User: The target is Protein LURP-one-related 6 from Mesangiospermae: MNNSIPVVSKIFCSSTPTMLMIRRRPIVVNGGGFVVTDLNHNVIFVIDGCGILGSKRELMVKDGEGEPILFVSRKVGIVQALSTRNKWNGYSMDYQGKDKLVFSLTDPKSCIATSTPMRIHIEPMRHCTNWDYEIGGSFADRDCRIIDCTGKTVAQMGKKDLIGGKDFYHVEVQAGYDQAFIIGVMAILDNINGESTRC

The starting binder is a nanobody, numbered sequentially: QVQLQESGGGLVQAGGSLRLSCAASGRTDGILKMGWFRQAPGTEREFVAAIFWSSGSTYYADSVKGRFTISIDKAKNTVYLQMNSLKPEDTAVYYCAANVILSSGDLELYWGQGTQVTVSS

Predicted structure:
Amino acid sequence: MNNSIPVVSKIFCSSTPTMLMIRRRPIVVNGGGFVVTDLNHNVIFVIDGCGILGSKRELMVKDGEGEPILFVSRKVGIVQALSTRNKWNGYSMDYQGKDKLVFSLTDPKSCIATSTPMRIHIEPMRHCTNWDYEIGGSFADRDCRIIDCTGKTVAQMGKKDLIGGKDFYHVEVQAGYDQAFIIGVMAILDNINGESTRC
Amino acid sequence: QVQLQESGGGLVQAGGSLRLSCAASGRTDGILKMGWFRQAPGTEREFVAAIFWSSGSTYYADSVKGRFTISIDKAKNTVYLQMNSLKPEDTAVYYCAANVILSSGDLELYWGQGTQVTVSS
């Protein structure tokens, strides 16, 4: 119970490693996005592309019951347009109170020299000084991972190209880590790569 | 900015009904969801009901399920709370709230000034 590391909610933290299966949806279904299942084909999360407001900068993560749990938006404006980095904000959906900023992700714009990885800050800041997580590998190659500030891989993407075709892949999430947060990051990566959450 | 104005509060006998309204004005094109909260003296503000603007999906606190109904009129930028089978425990100031996504991408929370509901036994 005390071994969980919640970002969105403790209810999305498992005591054992979890394999999440991801299938992309056609754009004509709720603006695309993807569905996340367990190994028994139970729907765990659904991610709507184009956001609920019809904006390609907005993503909604829902649980298996269709309840909104995490809203993700990309920041825009003159300051962001002049920046060398894009910034994405994740807000937990708390119908009992204020929706809260729970993480942000920075992404270097593709036209700059980019030795700096994408980085994630948890809100409020945990125990790390500069960032809480960074992204390693390649989303396009389905070889992507989320790495904490100590260098531990906490989520690892992989292909299921032998089953389900090219739009089917998986993410293994280590015990104690928040699966909704991990899937929110995957939705951002999908959007950045011009895939099913990008309409 | 968004401004929220509640109306419809008042005094009612236990078992009675009231309908609260909350009109949103200003920059309303980014409303993500609206809802109702309540606060009795000496307590923290508690969730009552919420509705997502786009989908119409509704959510209720367990204490009001089956008795209260939240609804919207998008043309009037107005959310309603129909309160039936009222109990003395429902006595509180009821606040309208709205989550609004700004053009900057930031999500903001706005509150109304509140409307008093008093349920006499």

What is the site like?

Expert: Its strands carry target E58, M60, F71, S73 and Y91, while loops supply R57, E67, P68, K75 and the stretch from M93 to D99. The starting nanobody has no reliable placement on the target. All structures and binding effects here, however plausible, are computed rather than measured.

User: Estimate whether F52->L, in the binder's CDR2, improves, impairs or maintains binding. F52 has no dependable contacts to begin with.

Expert: It likely maintains predicted binding. The placement stays uncertain with the smaller leucine, so the working design keeps F52.

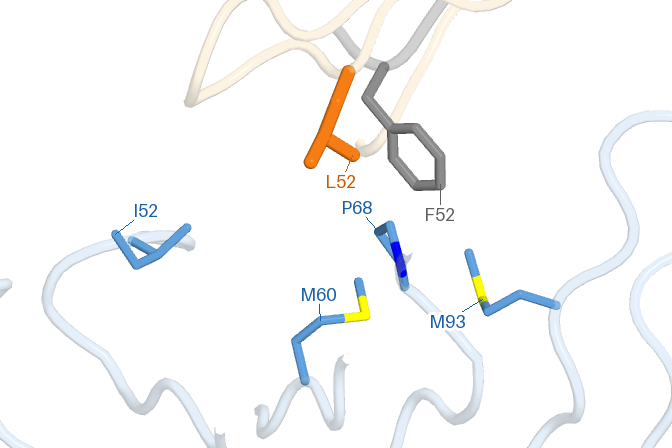
F52->L near target I52, M60, P68 and M93, with the old side chain gray, the new one orange and target residues blue. The close-ups each come from a single predicted structure, whose polar contacts are dashed; the description keeps to bonds found in a majority of the models.

User: Rate I31->W in CDR1, where the contacts are equally uncertain.

Expert: Beneficial, the prediction suggests, and W31 enters the working design. The nanobody now has a definable interface, yet W31 makes no consistent target contact. Any help may be indirect, perhaps through loop shape.

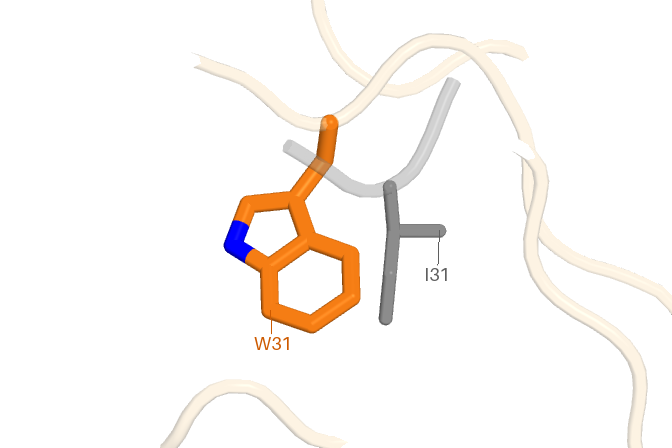
I31->W, with no target residue close enough to draw.

User: Report the expected outcome of I101->D in CDR3. The isoleucine rests against target E58 and F71.

Expert: Likely much impaired relative to the working design, with no reliable placement. In this arrangement, aspartate would trade hydrophobic contact for a negative charge beside target E58, a plausible cause. I101 stays.

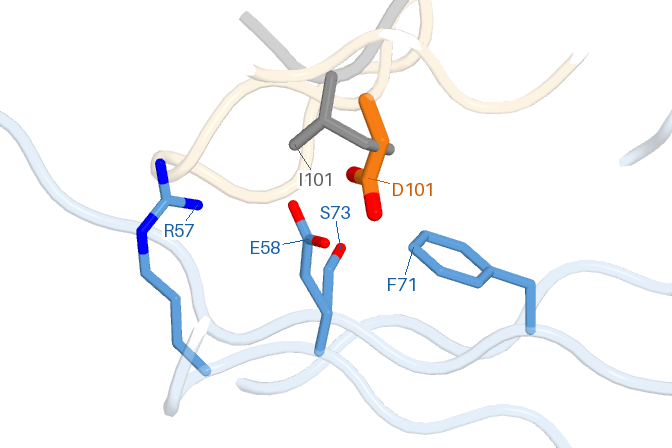
I101->D laid onto the earlier design's pose, with target R57, E58, F71 and S73.

User: Does binding get worse or better with L102->H? This CDR3 leucine has no lasting target contact.

Expert: Worse, by prediction, so it is dropped. The placement becomes uncertain, which the contacts do not explain.

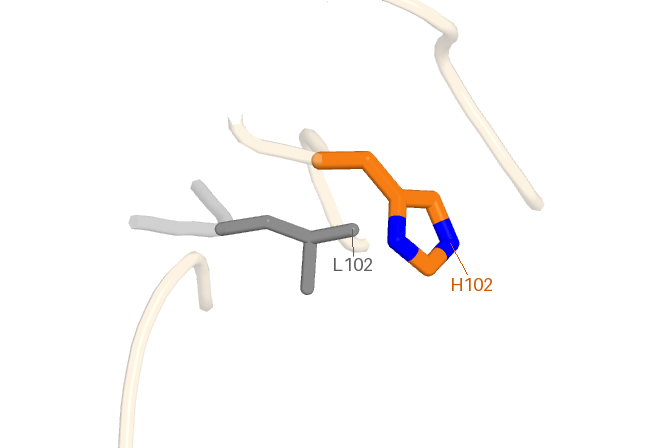
L102->H, with no target residue near enough to show.

User: Estimate the effect of L32->Y/Y59->N. L32 in CDR1 touches target F71 and M93, and Y59 in CDR2 lies against target E67 and Y95.

Expert: It likely impairs predicted binding severely and is set aside. No dependable pose remains. Tyrosine may crowd the hydrophobic patch, or asparagine may be too short to cover target Y95, but the two cannot be separated.

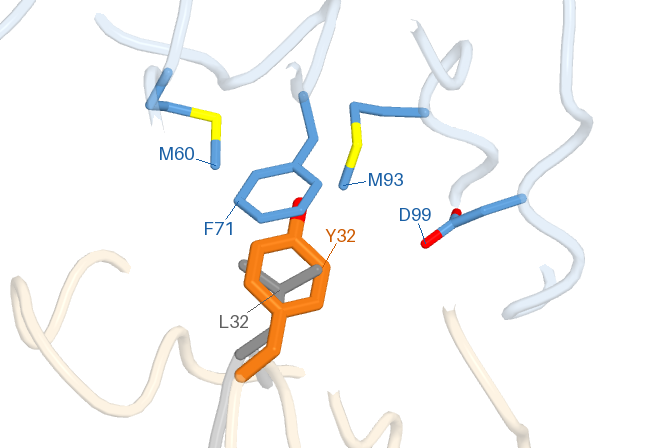
L32->Y with target M60, F71, M93 and D99.

User: Rate K33->E/I101->L. K33 in CDR1 forms a salt bridge with target D99, and I101 touches target E58 and F71.

Expert: Very harmful, as modelled, and not kept. The binder loses its defined placement. Turning an attraction to target D99 into repulsion is an obvious suspect, though leucine's different branching could also matter.

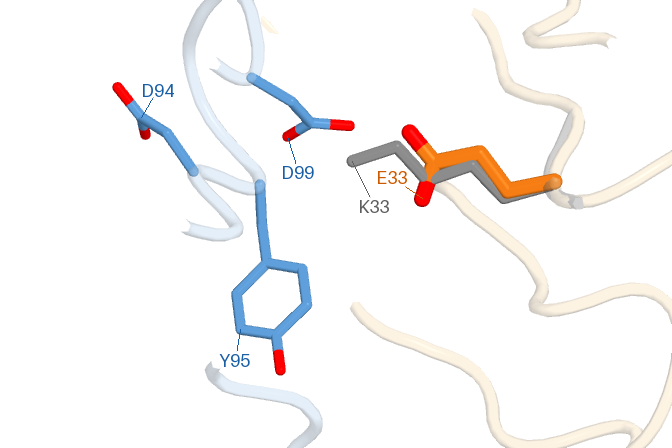
K33->E laid onto the earlier design's pose, with target D94, Y95 and D99.

User: Report the expected outcome of S54->D/D106->I. S54 in CDR2 hydrogen-bonds to the backbone of target I52, and D106 in CDR3 pairs with target K75.

Expert: Likely far weaker than the working design, which stands. The pose is unresolved. Isoleucine cannot form the salt bridge, and aspartate cannot donate a hydrogen bond as serine does, so either could contribute.

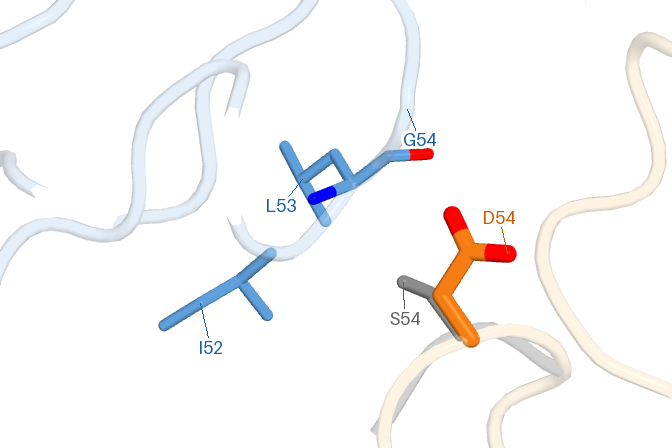
S54->D laid onto the earlier design's pose, with target I52, L53 and G54.

User: Is L107->D worse or better? This CDR3 leucine lies against target Y91 and D99, and its backbone hydrogen-bonds to Y91.

Expert: Much worse in the prediction, with no trustworthy pose, so L107 stays. Aspartate probably gives up nonpolar contact with the tyrosine ring while bringing like charge toward target D99.

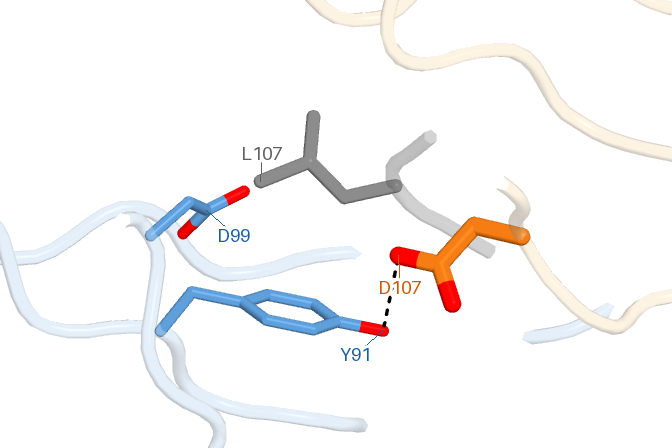
L107->D with target Y91 and D99.

User: Estimate what S57->H/Y59->K does in CDR2. S57 has no persistent contact, while Y59 touches target E67 and Y95.

Expert: It likely improves predicted binding greatly, and both changes join the working design. H57 reaches target P68. K59 forms a salt bridge with target E67 and still lies against Y95. Lysine seems suited here because its hydrocarbon stem can cover a ring while its tip meets an acid, but neither change can be credited alone.

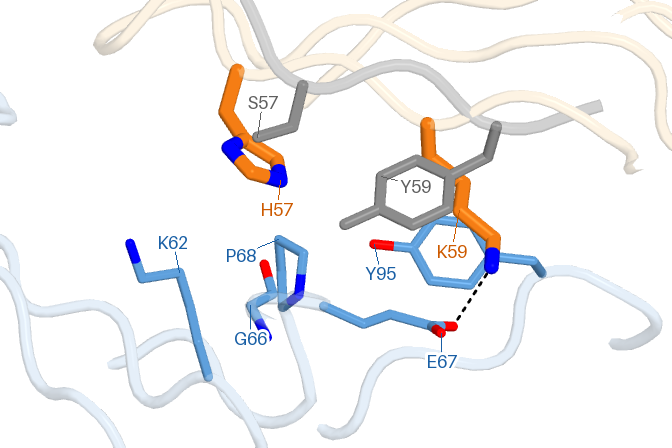
S57->H/Y59->K with target K62, G66, E67, P68 and Y95.

User: Rate G105->R in CDR3. The glycine's backbone hydrogen-bonds to target Y91.

Expert: Harmful, the modelling suggests, so G105 remains. Arginine forms a salt bridge with target E58, bonds through its backbone to S73 and touches R74 and V76, but its predecessor's bond to Y91 is gone. The loop may need glycine's small size or flexibility more than these extra contacts.

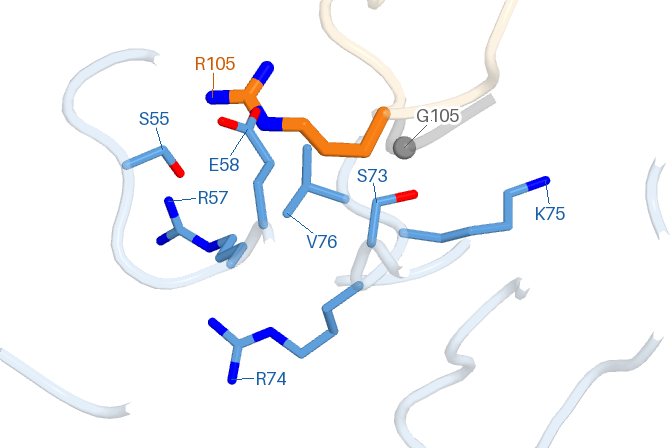
G105->R with the old binder laid onto the new pose, showing target E58, S73, R74 and V76.

User: Report the expected outcome of F52->R. F52 now nestles among target M60, P68, M93 and Y95.

Expert: Likely greatly impaired, with no settled pose, and F52 is retained. Burying a charge in this largely nonpolar patch is probably costly. The earlier leucine kept the hydrophobic character, though its neutral result came before there was a defined interface.

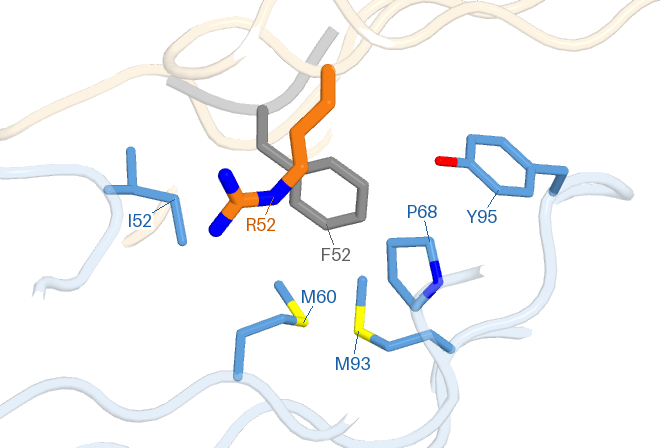
F52->R with target I52, M60, P68, M93 and Y95.

User: Does I101->F/G105->H make binding worse or better? I101 now touches target F71 and Y91, and G105 has its backbone bond to Y91.

Expert: Predicted binding is worse, so neither is kept. F101 touches the same rings. H105 keeps the Y91 bond, contacts target K75 and bonds to the backbone of R74. Elsewhere, binder F37 reaches target Q96, and binder L107 and E108 engage target K98. These gains do not explain the decline, though two bulkier residues might strain CDR3.

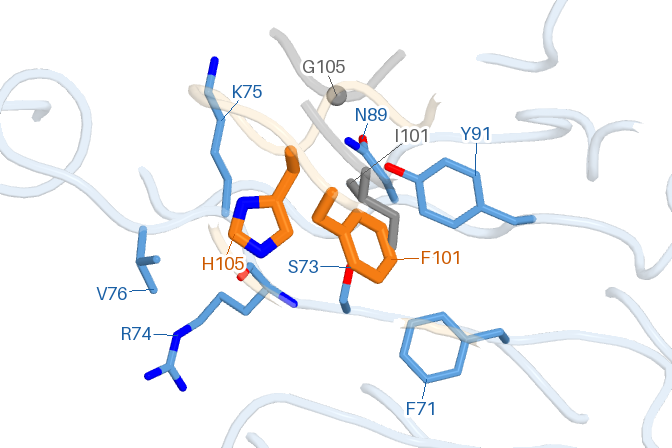
I101->F/G105->H with target F71, R74, K75 and Y91.

User: Estimate the effect of I101->D on the present working design, where I101 rests on target F71 and Y91.

Expert: It likely improves predicted binding and is carried forward. D101 forms salt bridges with target R57 and K75, hydrogen-bonds to S73 and still touches F71, although the like-charged E58 is close. Binder K33 gains contacts with target Y95 and the backbone of D94, and binder F37 meets target Q96.

The same change was strongly unfavorable before S57->H/Y59->K. That pair may anchor or shift the nanobody so that aspartate can reach the basic residues, outweighing the repulsion.

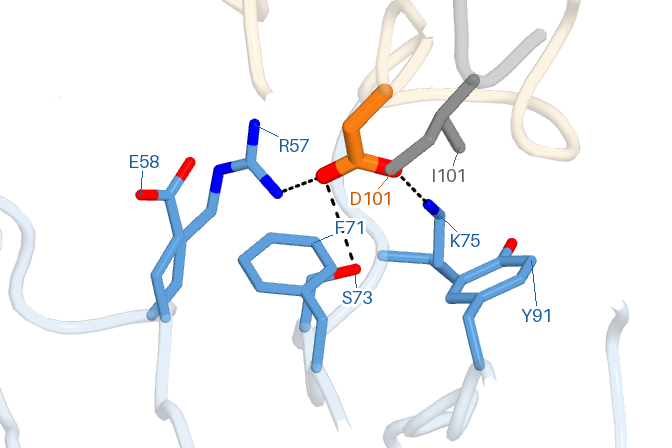
I101->D with target R57, E58, F71, S73, K75 and Y91.

User: Rate L32->I/K33->S. L32 touches target F71, while K33 pairs with target D99, lies against Y95 and bonds to the backbone of D94.

Expert: Very harmful in the prediction, and discarded. No reliable placement survives. Serine lacks lysine's reach and charge, and isoleucine may fit target F71 differently, so the cause is not isolated.

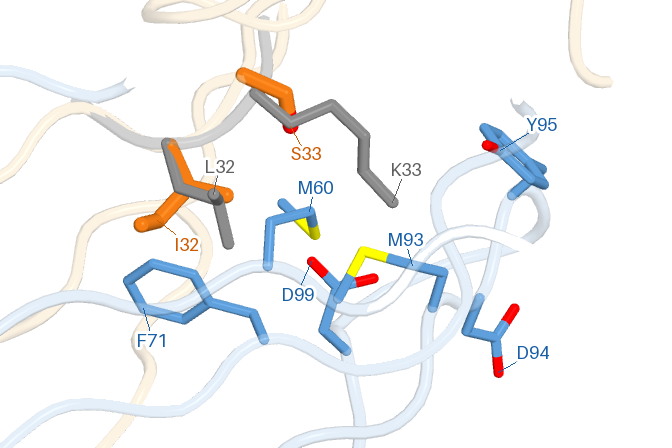
L32->I/K33->S laid onto the earlier design's pose, with target F71, D94, Y95 and D99.

User: Report the expected outcome of L32->K, again replacing the leucine against target F71.

Expert: Likely far weaker than the working design, so L32 stays. Lysine still touches F71 and adds a salt bridge with target E58. However, binder K33 and N99 lose their bonds to the backbone of target D94 and D99 respectively, and binder D101 leaves F71. The longer, charged side chain appears to unsettle its neighbors.

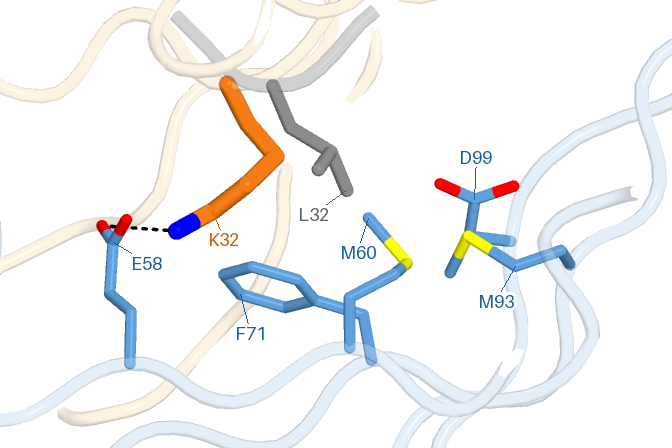
L32->K with target E58, M60, F71, M93 and D99.

User: Which design is best overall?

Expert: The one carrying I31->W/S57->H/Y59->K/I101->D, which has a confidently modelled interface and is predicted to bind far better than the start: QVQLQESGGGLVQAGGSLRLSCAASGRTDGWLKMGWFRQAPGTEREFVAAIFWSSGHTKYADSVKGRFTISIDKAKNTVYLQMNSLKPEDTAVYYCAANVDLSSGDLELYWGQGTQVTVSS

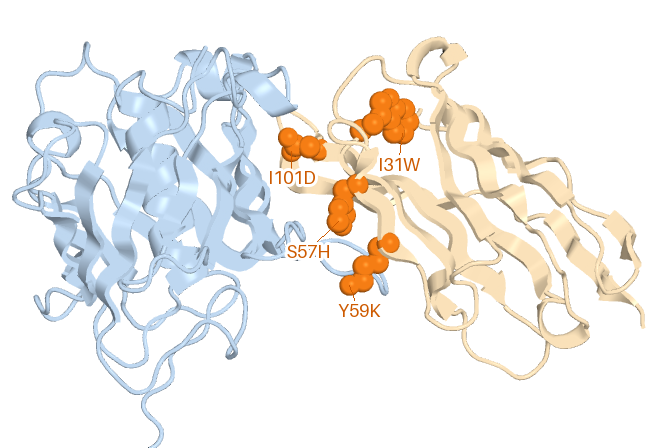
The whole final complex, with the target pale blue, the binder pale orange and side chains that differ from the start as orange spheres.

User: What does this target want from a binder?

Expert: The predictions favor hydrophobic contacts bordered by matched charges. On the binder, that means leucine at 32 against target F71, phenylalanine at 52 in the M60, P68, M93 and Y95 patch, and leucine at 107 against Y91. Binder framework residues F47 and F37 add contact with target Y95 and Q96.

Around these, they favor binder lysines at 33 and 59 facing target D99 and E67, with histidine at 57 touching P68 and hydrogen-bonding to E67. Aspartate at 101 suits target R57 and K75, but is favored only with H57 and K59 present. Binder L102, S103 and G105 hold target K75 and V76 through backbone bonds, and W31 seems to help indirectly.

The predictions argue against charges at binder positions 32, 52 and 107, bulk at 105, and probably the loss of lysine at 33. A new salt bridge is not enough when it comes at the expense of the surrounding fit.